# Designing a minibinder for an ascorbate-specific EIIA protein

A surface that mixes hydrophobic and charged side chains poses a chemical problem: a binder has to displace water from the greasy parts without stranding charges that lack a partner. The target here, the ascorbate-specific PTS system EIIA component from Bacillaceae, presents such a surface.

Target sequence: MKLNKEVIRVGQLASDWEEAVKQCGQLLIENGNVEARYVSAMVETVHTLGPYIVIAPGVALPHARPEDGVLQQGISVYILRKPVSFSSDKEAIVFIGLAAQNKVMHLNLMKAVAEVIGDSEQLVQLKKARTVREVQQLFDKESG

The starting binder has 74 residues and two helices: MKWYKRILKIIKKNMKEIPKNYLKKLKKKKFKNLKEEIELEKDFLEHYSFFFLLAIELKKKLKKKKKKKKKKKN

Folding the sequences together gives this model.
Amino acid sequence: MKLNKEVIRVGQLASDWEEAVKQCGQLLIENGNVEARYVSAMVETVHTLGPYIVIAPGVALPHARPEDGVLQQGISVYILRKPVSFSSDKEAIVFIGLAAQNKVMHLNLMKAVAEVIGDSEQLVQLKKARTVREVQQLFDKESG
Amino acid sequence: MKWYKRILKIIKKNMKEIPKNYLKKLKKKKFKNLKEEIELEKDFLEHYSFFFLLAIELKKKLKKKKKKKKKKKN
């Protein structure tokens, strides 16, 4: 999967998980993938159902429902310098925002995410990424 | 490869916790109308299906890696 530079930020700071999720979602807004209400829905879902978006050590996958304002499928990657806590045993330093219009698009995005976070060496490289290009290369390995 | 098993374990834990938290919210929340209840149910189903799909994809990749041990990739 090729990611443009507009959906990637590295070396960021956030005071808490809500700020990190909002900034991760803002990349999707600015790239035209989602409406602002989609990002509000991402945050509300964590408040309502808890921090289930933390699915790997240090990685969260913010997402909401397609009807909450998805315009085009896409992924954003927002990497912090310091992790933020969701709870005493859940924290994240990498935020991967997901927007999909339907189940087929969700599956395709899940495949791409699984390729990166499902490999421990690639996940370490993602957490330590200091440039946009390093993140792009991790997601683009299957295109070679 | 061990990494897929670690992520699958986390996903299974999350899939167990989502229904518990959903039920807690149902018991505590006094819904004023049916729309509020439907919206909570939609959020629950979206998150549960999300992790279910991710678990399926991780399992598929684990099976593909086992088969590739005996075949050259061209």
């Amino acid at each position: 999967m090729k990611l443009n530079k507009e959906v990637i930020r590295v070396g960021q700071l956030a005071s808490d998980w809500e700020e990190a999720v909002k900034q991760c979602g803002q990349l999707l807004i600015e790239n035209g993938n989602v409406e602002a209400r989609y990002v509000s829905a991402m945050v509300e879902t964590v408040h309502t159902l808890g921090p289930y978006i933390v699915i790997a050590p240090g990685v969260a996958l913010p997402h909401a429902r397609p009807e909450d304002g998805v315009l085009q499928q896409g992924i954003s990657v927002y990497i912090l310098r310091k992790p933020v806590s969701f709870s005493s045993d859940k924290e994240a330093i990498v935020f991967i925002g997901l927007a999909a219009q339907n189940k087929v698009m969700h599956l395709n995005l899940m495949k791409a995410v699984a390729e990166v976070i499902g490999d421990s060496e690639q996940l370490v490289q993602l957490k330590k990424a200091r440039t946009v290009r390093e993140v792009q290369q991790l997601f683009d390995k299957e295109s070679g | 490869m061990k990494w897929y098993k670690r992520i699958l374990k986390i996903i299974k834990k999350n899939m167990k916790e989502i229904p518990k938290n959903y039920l807690k919210k149902l018991k505590k929340k006094k819904f004023k109308n049916l729309k509020e209840e439907i919206e909570l149910e939609k959020d629950f189903l979206e998150h549960y299906s999300f992790f279910f799909l991710l678990a399926i994809e991780l399992k598929k990749k684990l099976k593909k890696k086992k088969k590739k041990k005996k075949k050259k990739k061209n």

All structures and binding outcomes are computed, not measured, and reflect a model's prediction of each variant's interface. Each round modifies the baseline, meaning the best design so far, and only an improvement replaces it. Substitutions are always in the binder.

## The two helices and their docking

Round 1 introduces K13Q in helix 1 and E39R in helix 2. The starting binder has no reliable placement on the target, so the original contacts are unknown. The model suggests that the pair leaves affinity about where it was. Q13 finds no consistent partner, while R39 sits near target R65, an unpromising meeting of positive charges. Neither substitution is kept.

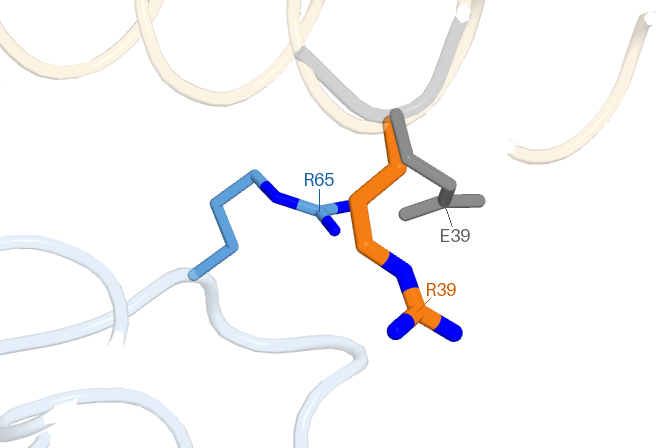
Binder E39R beside target R65, with the old side chain gray, the new one orange and the target blue. Here and below, any dashes link polar atoms that lie close in one sampled model; some don't hold up in repeat predictions, and the text doesn't count them.

Round 2 puts a tryptophan on each helix with N21W and E39W, again at positions without known contacts. With these introduced, predicted affinity falls. The variant cannot be placed reliably either, so no contact explains the loss.

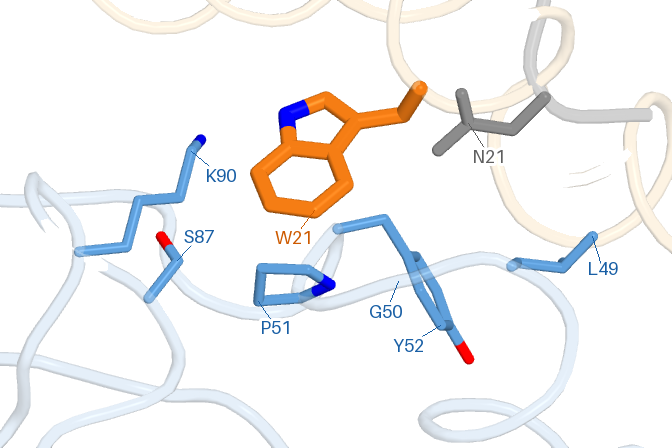
Binder N21W with target L49, Y52 and K90.

Round 3 applies I18D, K25T and K42Q to the same unplaced design. Relative to the baseline, computed affinity decreases. Docking stays uncertain. Exchanging a hydrophobic side chain for aspartate, a poor helix former, may hurt, but the three effects cannot be separated.

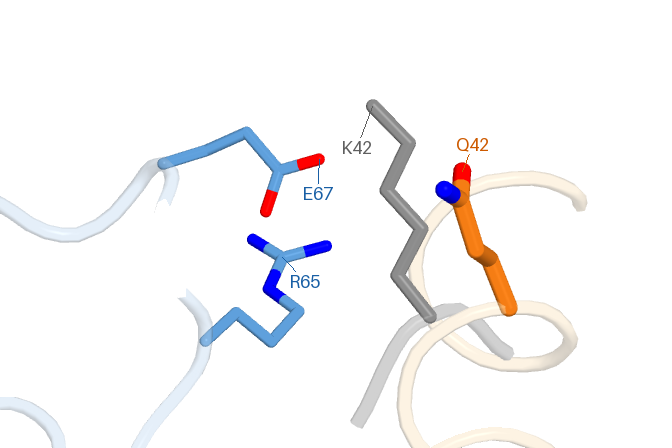
Binder K42Q with target R65 and E67.

Round 4 combines W3T and I7V in helix 1 with H47M in helix 2, none of which has an assigned partner beforehand. The model suggests that they leave affinity higher than before, and all three enter the baseline. The binder now docks in a defined way: T3 rests against target G118, D119 and S120, V7 against target A56, and M47 against target L49. Smaller side chains may let helix 1 approach, and methionine is a natural neighbour for leucine, though the gain belongs to the group.

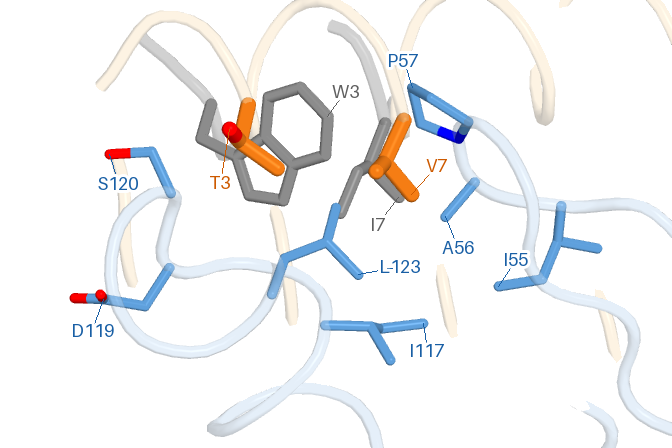
Binder W3T and I7V with target A56, P57, D119 and S120.

## Around target Y52 and R65

Round 5 makes V7Y and E17Q, where V7 contacts target A56 and E17 lies against target Y52. With both introduced, modelled affinity falls. The defined docking is lost. Tyrosine may be too large for the space valine occupies, although removing the charge at position 17 could also matter.

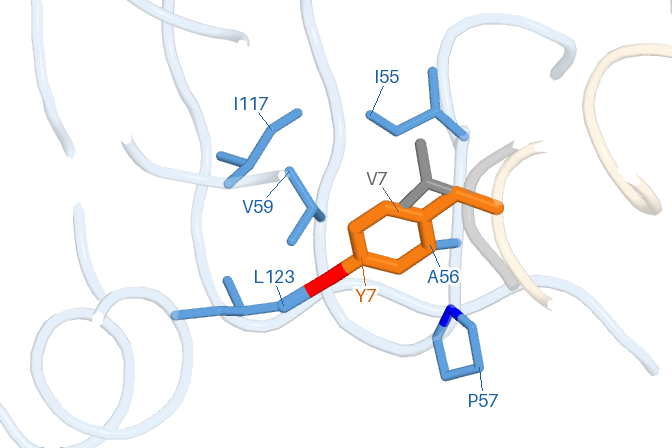
Binder V7Y with target I55, A56, P57 and I117.

Round 6 pairs I18S with K42W. I18 leans on target Y52, and K42 runs alongside target R65 despite their like charges. Predicted affinity decreases sharply against the baseline. No dependable arrangement remains to inspect, but serine would offer the target's ring little hydrophobic cover, and tryptophan might crowd its arginine.

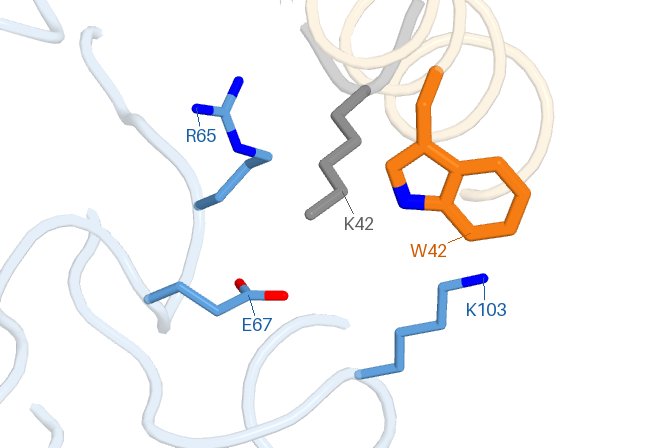
Binder K42W with target R65, E67 and K103.

Round 7 tries N14Y and E46V. N14 touches target Y52 and hydrogen bonds to the backbone of target Y52 and V54, while E46 lies against target R65 and hydrogen bonds to target H106. The model suggests that the pair leaves affinity lower than before. Placement becomes uncertain, perhaps because tyrosine cannot reproduce the short amide's geometry and valine's side chain cannot hydrogen bond at all.

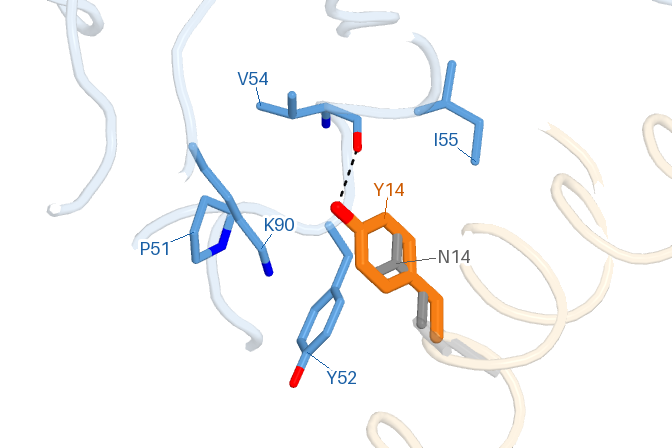
Binder N14Y with target Y52, V54 and K90.

Round 8 brings D43Q and L58V. D43 forms a salt bridge with target R65 but also sits near the acidic target D68, and L58 grazes target A114 and G118. With these in place, predicted affinity holds roughly steady. Q43 only brushes target T48, L49 and R65, V58 has no stable contact, and binder N21 and K42 lose their contacts with target Y52 and R65, respectively. Relief of the repulsion may offset the lost salt bridge. The round 4 baseline stands.

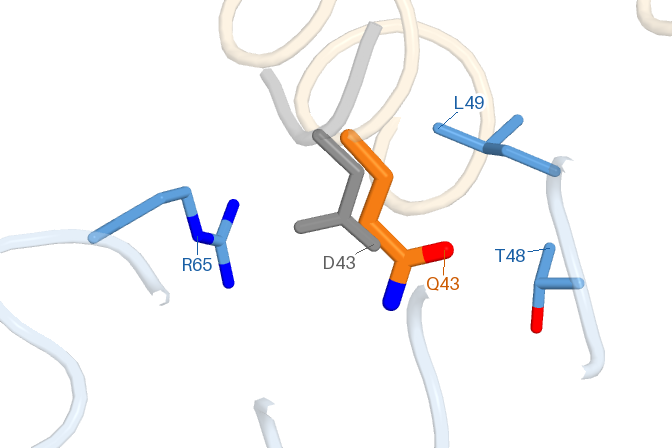
Binder D43Q with target T48, L49 and R65.

## The middle of helix 2 and the interface rim

Round 9 combines E46V with L54T. E46 meets target R65 and H106, and L54 lightly touches target I55, L61, M110 and A114. Compared with the baseline, expected affinity decreases. The binder again lacks a settled position. Both variants carrying E46V fare worse, which casts suspicion on valine here, though it is never tested alone.

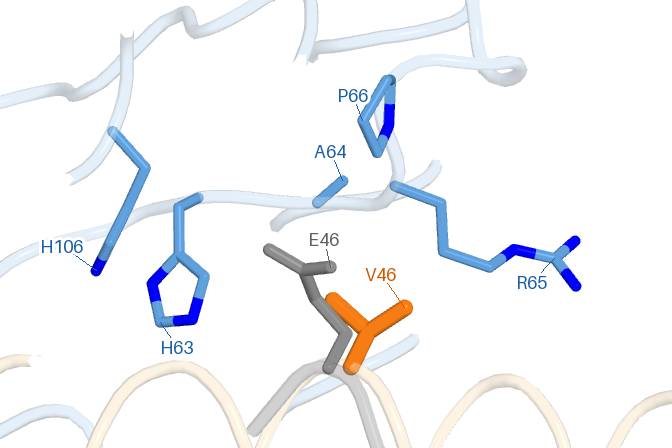
Binder E46V with target H63, R65 and H106.

Round 10 makes the conservative substitutions I11V and K65R. I11 has no regular partner, and K65 just reaches target D119. The model suggests that affinity stays about where it was. V11 skims target I55, and binder R65 makes no lasting contact. Elsewhere, K25 gains a hydrogen bond to the backbone of target T48 while N21 leaves target Y52. These peripheral changes seem to matter little and are not retained.

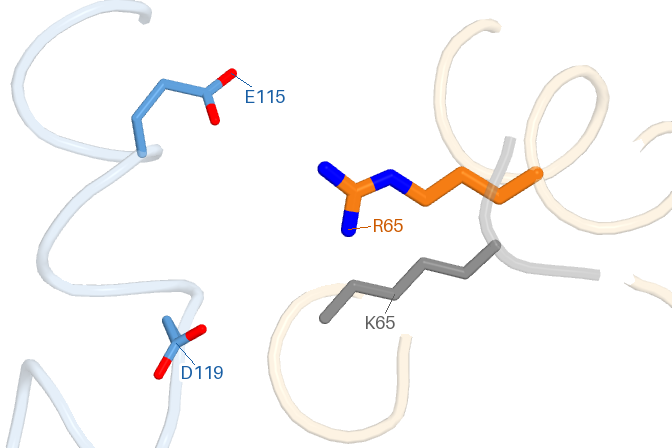
Binder K65R with target E115 and D119.

Round 11 introduces E17D and F51K. Both original residues contact target Y52, and F51 also covers target I55. With the pair introduced, computed affinity falls steeply. The model no longer settles on a complex. A lysine charge on a hydrophobic patch is a likely cause, and the shorter reach of aspartate may add to it.

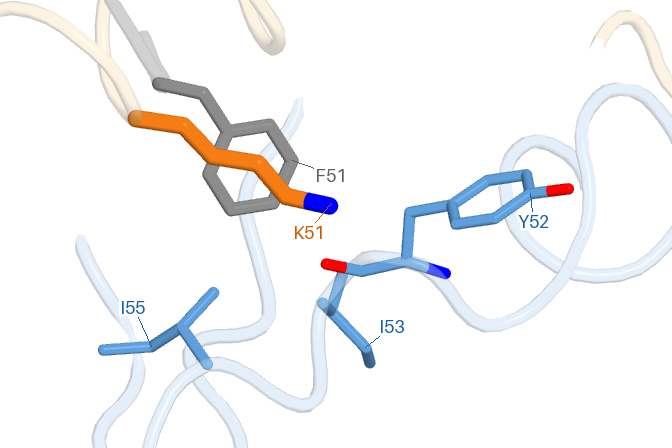
Binder F51K, overlaid on the earlier design's pose, with target Y52, I53 and I55.

Round 12 tests M1Y and K25L. M1 has no consistent contact, and K25 grazes target T48. Predicted affinity is essentially maintained, so the baseline is unchanged. Y1 brushes target S120, and L25 brushes target T48 and L49. K65 gains a salt bridge to target D119 while T3 slips off target G118. The new side chains probably bury too little surface to help.

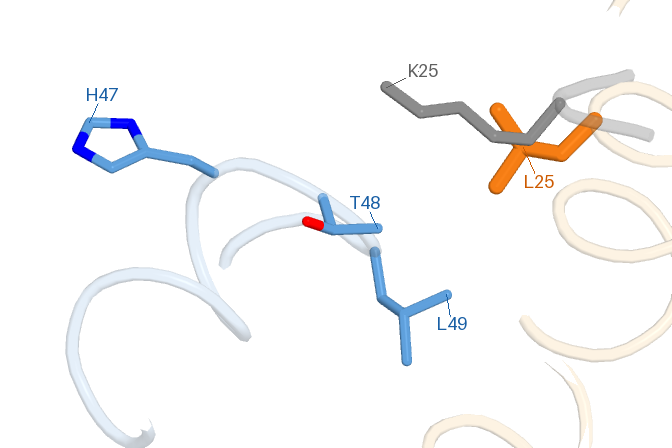
Binder K25L with target H47, T48 and L49.

Round 13 makes K42Y and M47I, at residues that rest on target R65 and L49, respectively. The model suggests that they leave affinity far lower than before. With no trustworthy docking, the cause is open. Branched isoleucine may struggle to fit where flexible methionine does, and an aromatic residue at position 42 again accompanies a large loss.

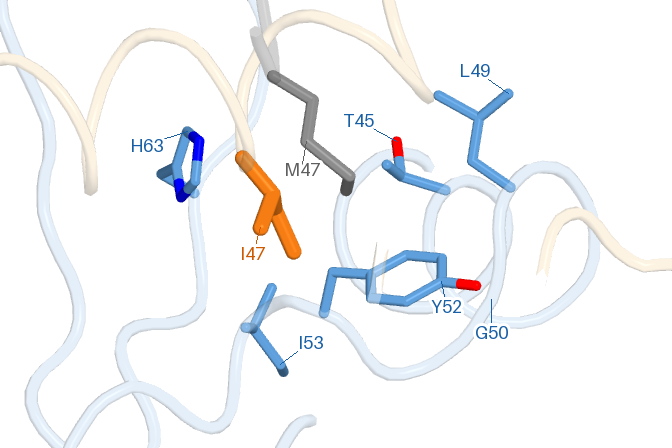
Binder M47I, overlaid on the earlier design's pose, with target T45, L49, Y52 and H63.

## From target H63 to the helix carrying M110

Round 14 introduces Y4P and E57I. Y4 contacts target G118, and E57 lies against target L107 and K111. With both introduced, predicted affinity rises, and they join the baseline. P4 keeps the contact with target G118, while I57 keeps its partners and adds target M110. K61 now reaches target G118, which T3 leaves, and N21 parts from target Y52. Isoleucine plausibly suits the leucine and methionine better than glutamate does, and proline is often tolerated near the start of a helix. Neither effect is isolated.

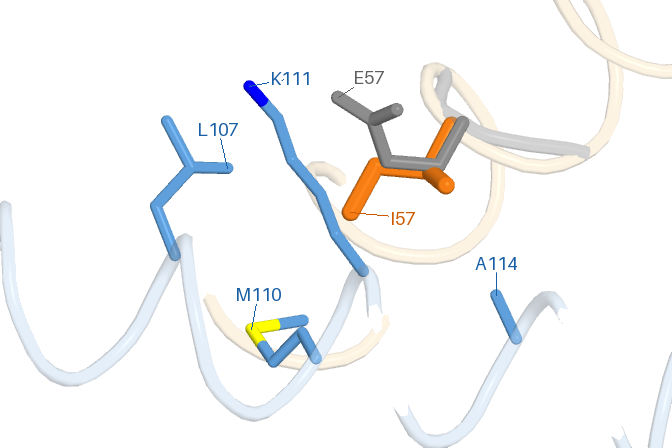
Binder E57I with target L107, M110, K111 and A114.

Round 15 combines E46F and F51M. In this baseline E46 rests on target R65, and F51 on target Y52 and I55. Modelled affinity increases greatly, and both substitutions are carried forward. F46 spreads across target H63, A64, R65, P66 and H106, while M51 retains the old partners. T3 gains hydrogen bonds to target S120 and E17 bonds to target Y52, although N14 loses its bond to that tyrosine's backbone and L53 leaves target M110. The broad ring of F46 plausibly covers surface that neither glutamate nor valine can, but M51 may share the credit.

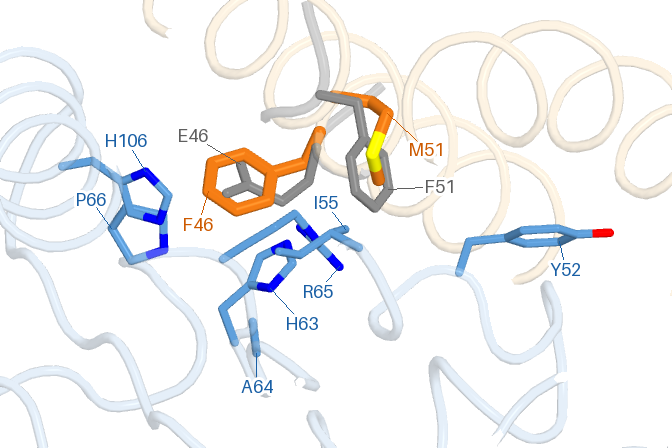
Binder E46F and F51M with target Y52, I55, H63, R65 and H106.

Round 16 makes D43L, F50S and K61L. D43 pairs with target R65 near target D68, and F50 sits among target L61, H63, L98, H106 and M110. K61 forms a salt bridge with target E115 and touches target G118. The model suggests that the set leaves affinity about where it was, and it is not adopted. L43 lies against target T45, T48, L49 and R65, S50 hydrogen bonds to target H106, and binder L61 meets target A114 and E115. Helix 1 contacts also shift, with I11 gaining target I55 and E17 losing target Y52. New hydrophobic contacts may compensate for the missing ring and salt bridges.

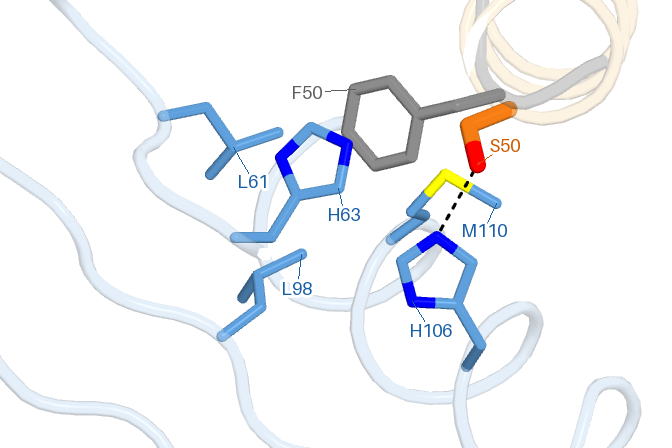
Binder F50S with target L61, H63, L98, H106 and M110.

Round 17 combines F50S and K61L with I11P. F50 and K61 start from the same contacts as in round 16, and I11 grazes target I55. With these introduced, expected affinity falls sharply. No reliable complex emerges. Unlike P4, a proline at position 11 lies well inside helix 1 and may distort it. This variant also lacks any compensation from D43L, so proline cannot take all the blame.

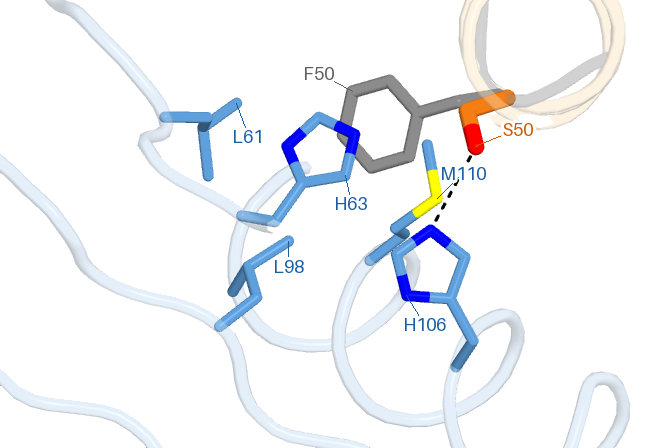
Binder F50S in round 17, with target L61, H63, L98, H106 and M110.

Round 18 pairs E17K with I57Y. E17 touches and hydrogen bonds to target Y52, and I57 sits against target L107, M110 and K111. Against the baseline, predicted affinity decreases greatly. The docking becomes uncertain. Tyrosine may overfill the space at position 57, and reversing the charge at position 17 removes a hydrogen bond acceptor.

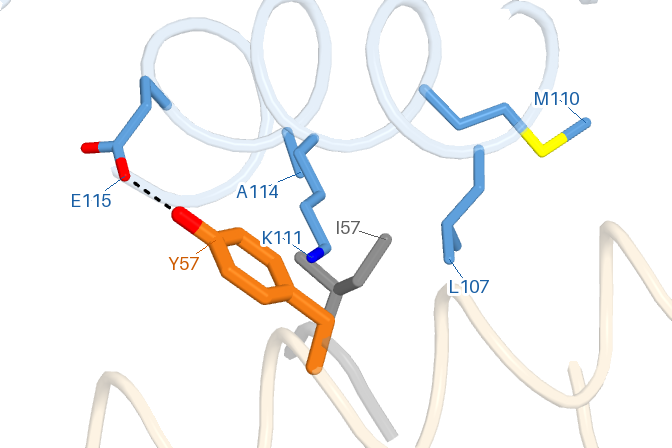
Binder I57Y with target L107, M110, K111 and E115.

## The whole interface

The best design is the one made in round 15, predicted to bind far better than the start. It carries W3T, Y4P, I7V, E46F, H47M, F51M and E57I.

Its sequence: MKTPKRVLKIIKKNMKEIPKNYLKKLKKKKFKNLKEEIELEKDFLFMYSFMFLLAIILKKKLKKKKKKKKKKKN

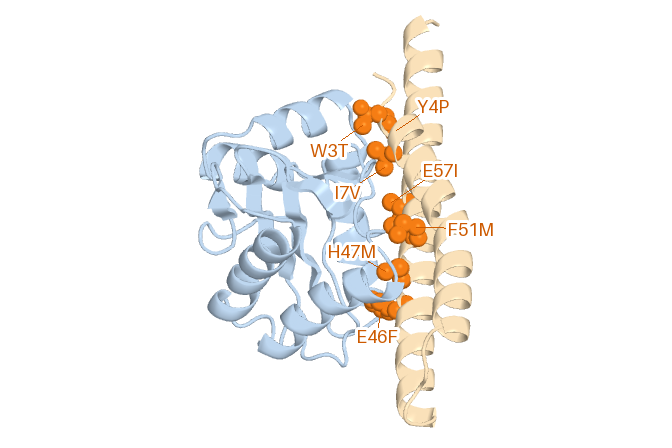
The whole complex, with the target pale blue, the binder pale orange and side chains that differ from the start as orange spheres.

## What the target wants from a binder

Because substitutions always come in groups, preferences at single positions are inferences. On binder helix 2, the predictions favor a continuous hydrophobic face. Phenylalanines at 46 and 50 cover target H63 and H106, methionines at 47 and 51 cover target L49, Y52 and I55, and aliphatic residues at 54 and 57 meet target I55 and M110, respectively. Salt bridges border this face, from binder E39 and D43 to target R65, binder K61 to target E115, and binder K65 to target D119. Those at 43 and 61 appear replaceable, as does F50 in one combination.

On helix 1, the predictions favor compact residues at 3, 4 and 7, with T3 hydrogen bonding to target S120. Binder N14, E17 and I18 surround target Y52, supplying an amide for the neighbouring target backbone, a hydrogen bond acceptor and hydrophobic cover.

The predictions argue against bulky aromatics at binder positions 7, 14, 42 and 57, and against valine at 46 or isoleucine at 47. They also disfavor polar or charged residues at 18, 51 and 54, replacement of E17, and proline in the middle of helix 1.